Engineer: The target is Pyridoxamine 5'-phosphate oxidase N-terminal domain-containing protein.

Target sequence: MVMTDEMMKAVENDLVFFATSTADGVPNVVPIGFAKPIDSEHILIVDNYMHKTHENLEKNPEAALVVKDAKKCPYQFKGKVEIFESGKIFDDAVEWVTNVMSKQPKAAMLMTVEKIYSVQPGPDAGKQVD

Starting minibinder: ENYENLSLELKKASKGLYTVTVTVDDDVMTLPASKEIAEKLKDAFDEFKYKVDDEYDPFNFIYKEYQRLKAEQ

Analyst: Every structure and binding outcome here is a computed prediction, not a measurement.

Engineer: The first design makes swaps D27A and A71P. Binder Asp27 hydrogen-bonds to target Tyr49 and touches Lys103; binder Ala71 rests on target Asn13. Is the effect on affinity enhancing, neutral or detrimental?

Analyst: Strongly detrimental, by prediction, and no reliable pose emerges. A lost hydrogen bond or a helix-disrupting proline could be responsible.

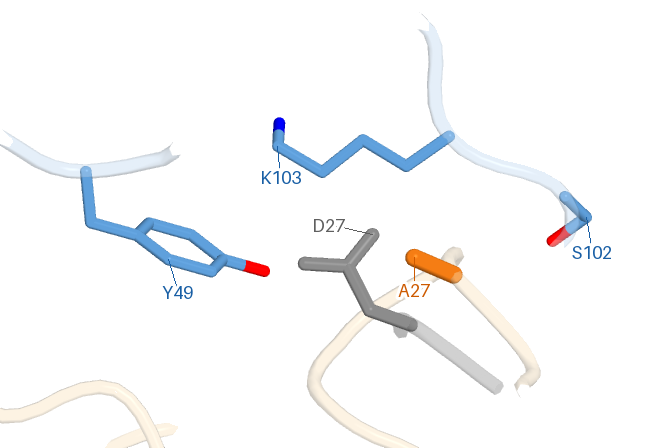
D27A beside target Tyr49, Ser102 and Lys103, with the old side chain gray, the new one orange and target residues blue. Dashes in these pictures mark polar contacts in a single prediction; a bond that most other predictions lack is treated as absent in the text.

Engineer: Binder Asn60 hydrogen-bonds to the target backbone at Pro31 and Gly33; binder Gln67 touches target Asn13. Are N60L and Q67K deleterious?

Analyst: Yes, they are predicted to be, so the start stands. Lys67 forms a salt bridge with target Glu12. Leu60 meets target Leu15 and Pro31, but its side chain cannot hydrogen-bond, which may outweigh that gain.

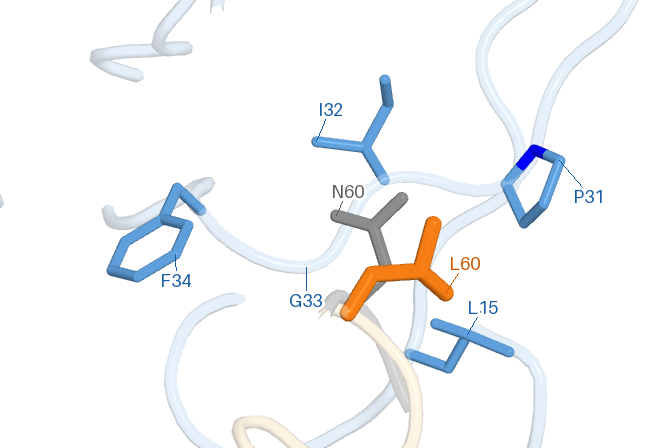
N60L near target Leu15, Pro31 and Gly33.

Engineer: Binder Lys64 hydrogen-bonds to the target backbone at Val11, Glu12, Asp14 and Ala35, while binder Gln67 meets target Asn13. K64F with Q67H would impair recognition. True?

Analyst: True, predicted recognition collapses, leaving no trustworthy pose. Phenylalanine probably cannot satisfy the backbone oxygens surrounding the lysine's amine.

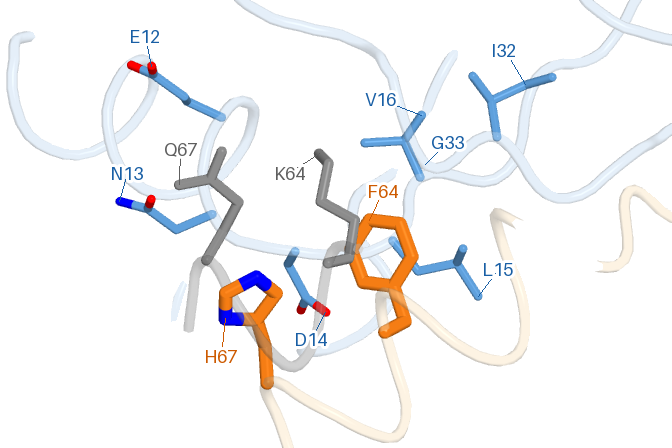
K64F and Q67H near target Glu12, Asn13, Asp14 and Gly33.

Engineer: How would you classify T19Q with Q67K? Binder Thr19 has no lasting target contact, and binder Gln67 touches target Asn13.

Analyst: Enhancing, by prediction; this becomes the best design so far. Gln19 makes no stable contact, while Lys67 keeps target Asn13 and pairs with Glu12. That salt bridge plausibly helps, though neither swap is tested alone.

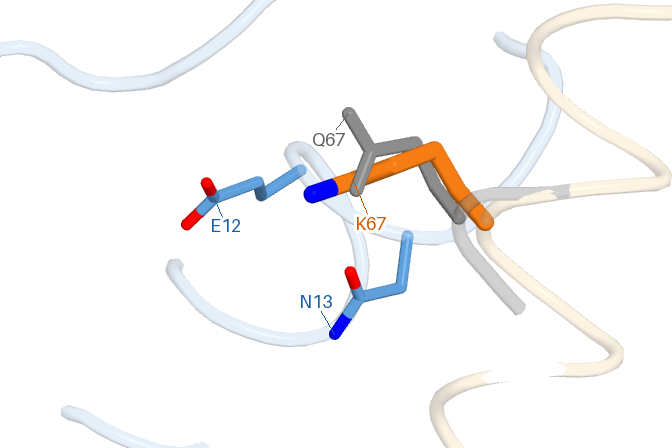
Q67K beside target Glu12 and Asn13.

Engineer: On that design, are D27E and Y63L deleterious? Binder Asp27 hydrogen-bonds to target Tyr49; binder Tyr63 lies against target Phe34 and Trp96, hydrogen-bonding to the latter.

Analyst: Yes, predicted binding falls steeply, and the binder's placement is uncertain. Glutamate may reach too far, and leucine lacks tyrosine's ring and hydroxyl.

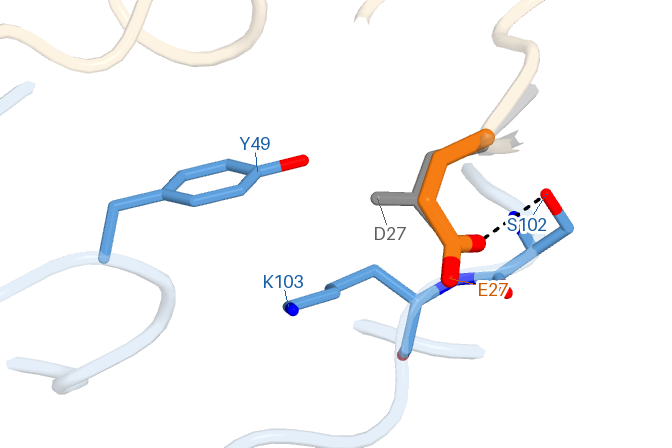
D27E near target Tyr49, Ser102 and Lys103.

Engineer: Binder Asp27 contacts target Tyr49 and Lys103, and binder Asp54 touches target His51. Would D27Y with D54N impair recognition?

Analyst: Yes, severely in the model. Tyr27 retains only target Lys103, and Asn54 disengages. Losing both contacts may loosen the fit. Binder Asp57 also lies near the like-charged target Asp47.

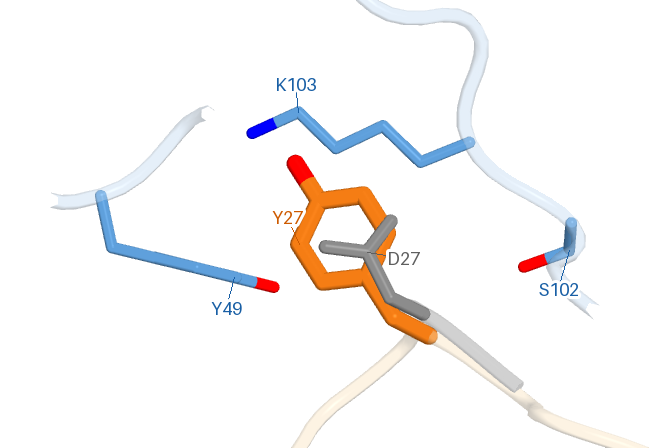
D27Y beside target Tyr49, Ser102 and Lys103.

Engineer: Classify E55D with K64R. Binder Glu55 hydrogen-bonds to the target backbone from His51 to Thr53, as binder Lys64 does at target Val11, Asp14, Gly33 and Ala35.

Analyst: Highly detrimental to predicted affinity. Asp55 bonds to target Asn28 and Thr53, but keeps a backbone bond only at His51. Arg64 touches the target without any of lysine's bonds. Both charges are conserved, so reach and shape appear to matter.

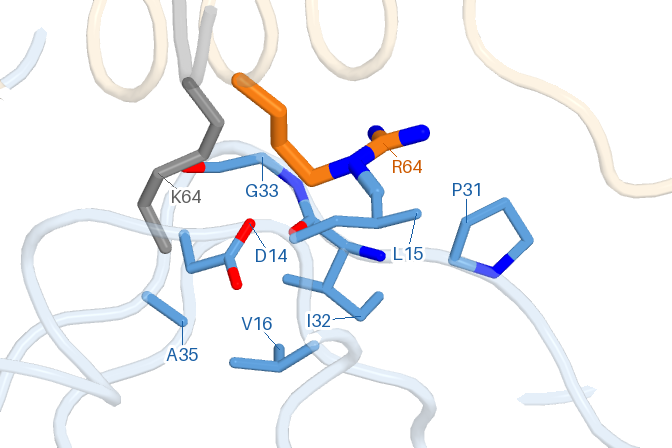
K64R among target Asp14, Leu15, Pro31 and Gly33.

Engineer: Are D27S and D54G deleterious? These binder aspartates contact target Tyr49 and Lys103, and target His51, respectively.

Analyst: Yes, expected binding is much weaker. Both replacements only graze the target, probably because they are too small to span the gap.

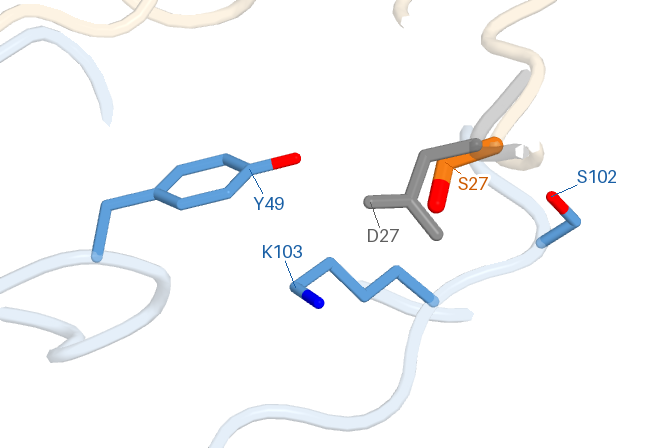
D27S near target Tyr49, Ser102 and Lys103.

Engineer: Binder Asp46 has no persistent target contact, and binder Asp57 rests on target Tyr49. D46N with D57H would impair recognition. True?

Analyst: Not true; predicted recognition improves greatly, and both swaps join the best design so far. His57 still touches target Tyr49, Asn46 remains unengaged, and binder Met29 regains target Phe34. Removing negative charge near target Asp47 might help, but the contacts explain little of this gain.

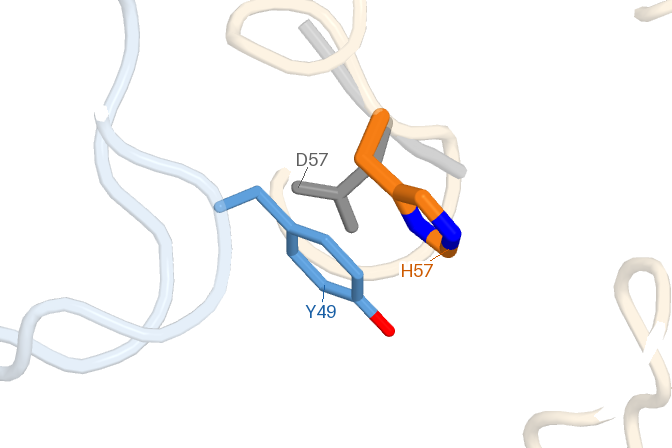
D57H beside target Tyr49.

Engineer: How do K12P and H57D affect affinity? Binder Lys12 has no regular target partner; binder His57 touches target Tyr49.

Analyst: Detrimentally, by prediction. Asp57 keeps that contact, but binder Met29 and Tyr63 lose packing against target Phe34 and Trp96, respectively. This fits a preference for histidine, although Pro12 could also disturb its binder strand.

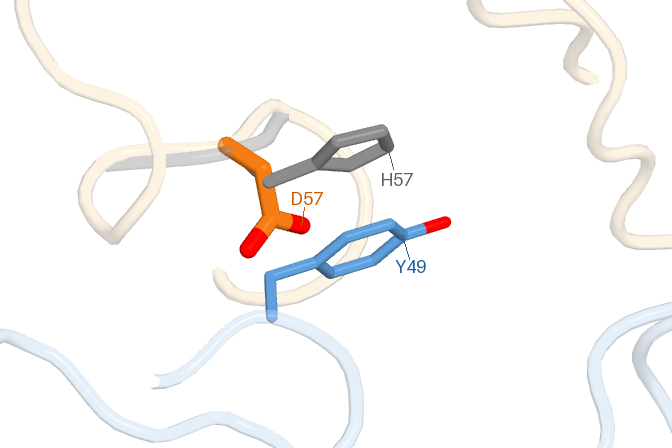
H57D beside target Tyr49.

Engineer: Binder Thr30 pairs backbones with target Val100. Binder Tyr56 hydrogen-bonds to target Val29's backbone and touches Pro31. Are T30W and Y56V deleterious?

Analyst: Yes, predicted binding drops sharply. Trp30 keeps the pairing and adds packing along target Val100 to Ser102, while Val56 retains only target Pro31. The extra packing apparently cannot offset weakened contacts along the binder loop.

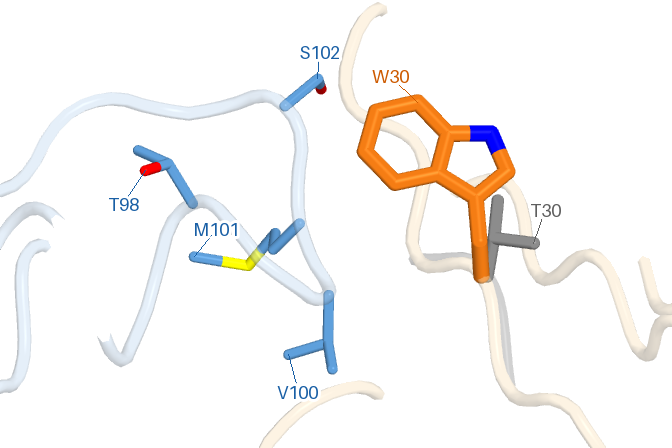
T30W near target Val100, Met101 and Ser102.

Engineer: Binder His57 touches target Tyr49, and binder Arg68 shares a backbone hydrogen bond with target Asn13. H57F with R68A would impair recognition. True?

Analyst: True, modelled recognition declines. Ala68 preserves the bond, but Phe57 shifts to target Pro31, and binder Phe61 loses target Leu15 and Pro31. A nonpolar ring may rearrange the loop, though the arginine's loss could contribute.

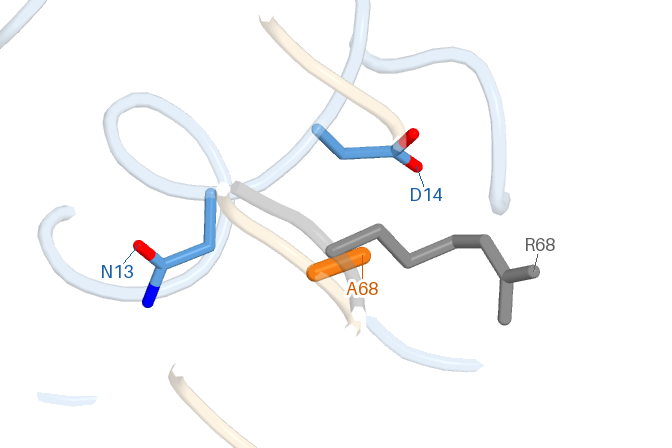
R68A beside target Asn13 and Asp14.

Engineer: Classify Y63W with R68L. Binder Tyr63 contacts target Phe34 and Trp96; binder Arg68 bonds through its backbone to target Asn13.

Analyst: Very detrimental to computed affinity. Leu68 keeps the backbone bond. Trp63 meets target Gly33, Phe34 and Val100 but loses Trp96, suggesting the larger ring cannot sit as tyrosine does.

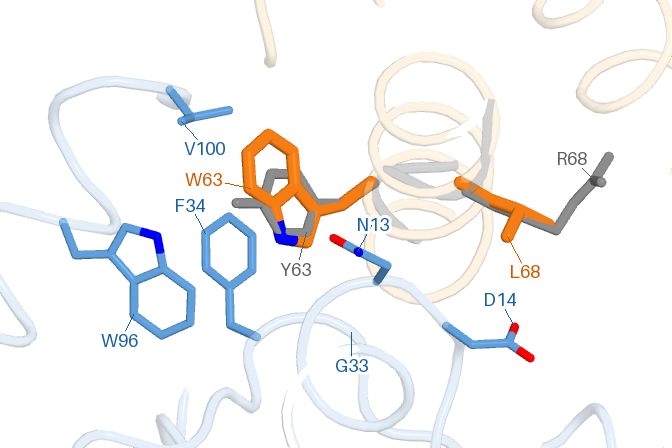
Y63W and R68L near target Asn13, Phe34, Trp96 and Val100.

Engineer: Are E55S and Y56M deleterious? Binder Glu55 hydrogen-bonds to target His51, Lys52 and Thr53, and binder Tyr56 to target Val29.

Analyst: Yes, the predicted loss is large. Ser55 merely brushes target Pro31, while Met56 lies against target Leu15 and Pro31. The loop has probably lost its polar anchors.

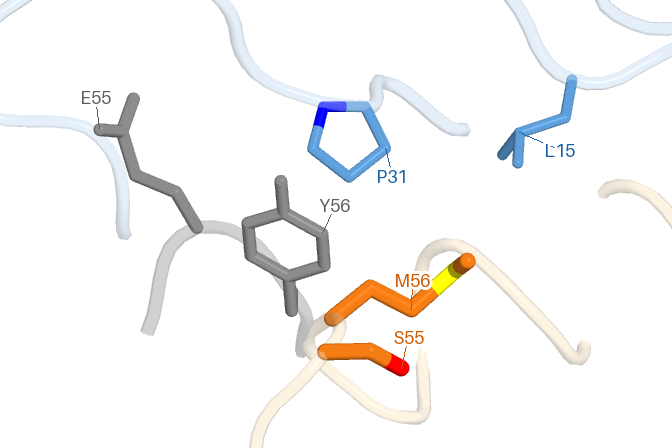
E55S and Y56M near target Leu15 and Pro31, with the old binder overlaid on the new pose.

Engineer: Binder Asp27 bonds to target Tyr49, and binder Met29 nestles against target Phe34 and Met101. Would D27L with M29W impair recognition?

Analyst: Yes, drastically by prediction, with no dependable pose to inspect. Leucine cannot supply that hydrogen bond, and tryptophan may crowd a site suited to flexible methionine.

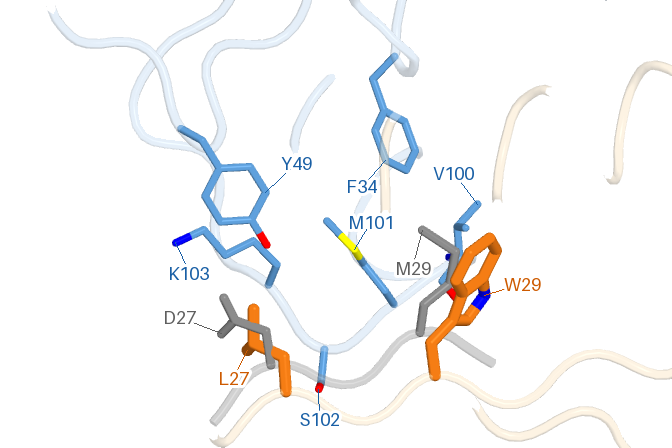
M29W and D27L near target Phe34, Tyr49, Met101 and Lys103.

Engineer: Binder Phe59 sits against target Tyr49 and Met101; binder Lys64 bonds to the target backbone around Asp14 and Gly33. Are F59A and K64F enhancing, neutral or detrimental?

Analyst: Strongly detrimental in the model. Ala59 scarcely reaches its former partners, and Phe64 touches only target Leu15. Lost hydrophobic packing and lost hydrogen bonds probably both contribute.

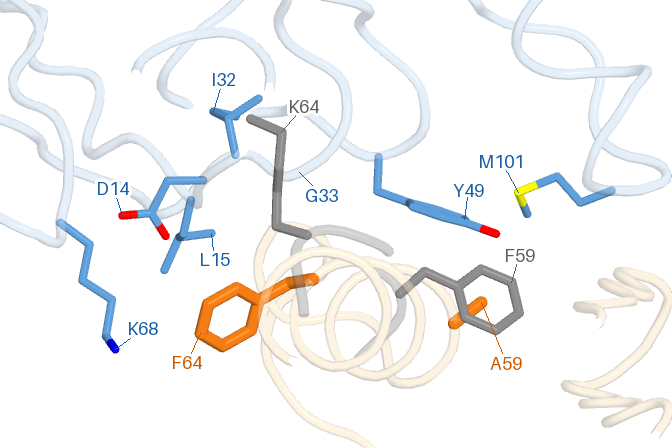
K64F and F59A near target Leu15, Gly33, Tyr49 and Met101.

Engineer: Are E55R and F59L deleterious? Binder Glu55 bonds along target His51 to Thr53, and binder Phe59 contacts target Tyr49 and Met101.

Analyst: Yes, predicted binding is far weaker. Arg55 only skims target Asn28, Val30 and Pro31, and Leu59 keeps just target Met101. Arginine likely mismatches a site offering hydrogen-bond donors, while leucine covers less surface.

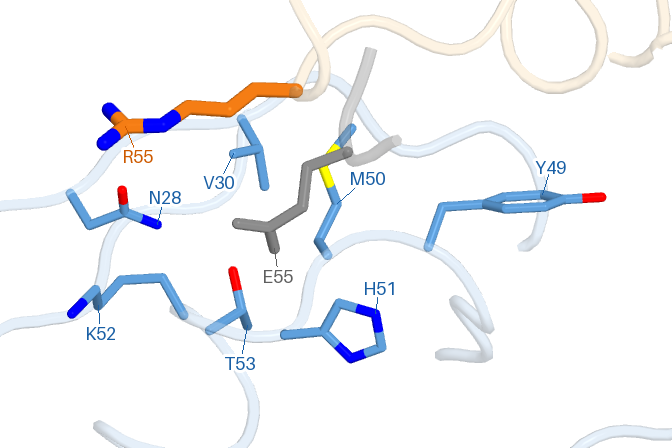
E55R near target Asn28, Val30, His51 and Thr53.

Engineer: Which design is best overall?

Analyst: The one carrying T19Q, D46N, D57H and Q67K. It is predicted to bind far better than the start, with a confidently modelled interface.

Final sequence: ENYENLSLELKKASKGLYQVTVTVDDDVMTLPASKEIAEKLKDAFNEFKYKVDDEYHPFNFIYKEYKRLKAEQ

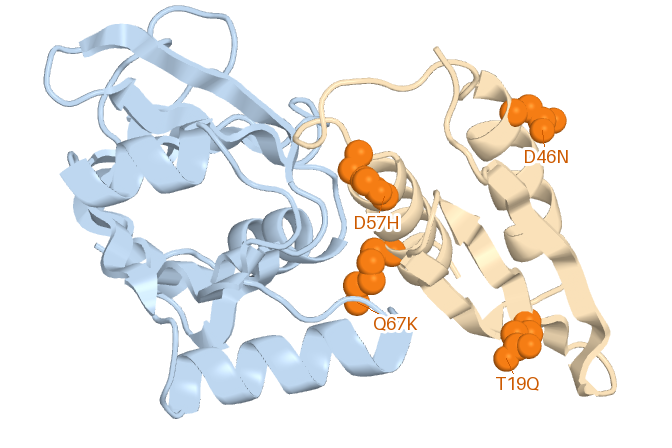
The final complex, with the target pale blue, the binder pale orange and side chains that differ from the start as orange spheres.

Engineer: What does this target want from a binder?

Analyst: The predictions favor a binder strand whose backbone at Val28 and Thr30 pairs with target Ser102 and Val100. On that strand, Asp27 supplies a short hydrogen-bond acceptor for target Tyr49, and Met29 a flexible hydrophobe for target Phe34 and Met101.

In the binder loop, they favor Glu55 reaching the target backbone around His51, Tyr56 bonding to target Val29, and histidine at 57 beside target Tyr49.

In the binder helix, they favor aromatic Phe59 against target Tyr49 and Met101, and Tyr63 against target Phe34 and Trp96. Binder Asn60 and Lys64 hydrogen-bond to the target backbone, and binder Lys67 offers a positive charge to target Glu12.

The swaps come in pairs, so individual preferences remain inferences. Still, the predictions argue against replacing polar anchors with hydrophobes, shrinking the aromatic side chains, or putting proline into strands and helices. Even keeping the charge at binder positions 27, 55 and 64 is no safeguard when length or shape changes.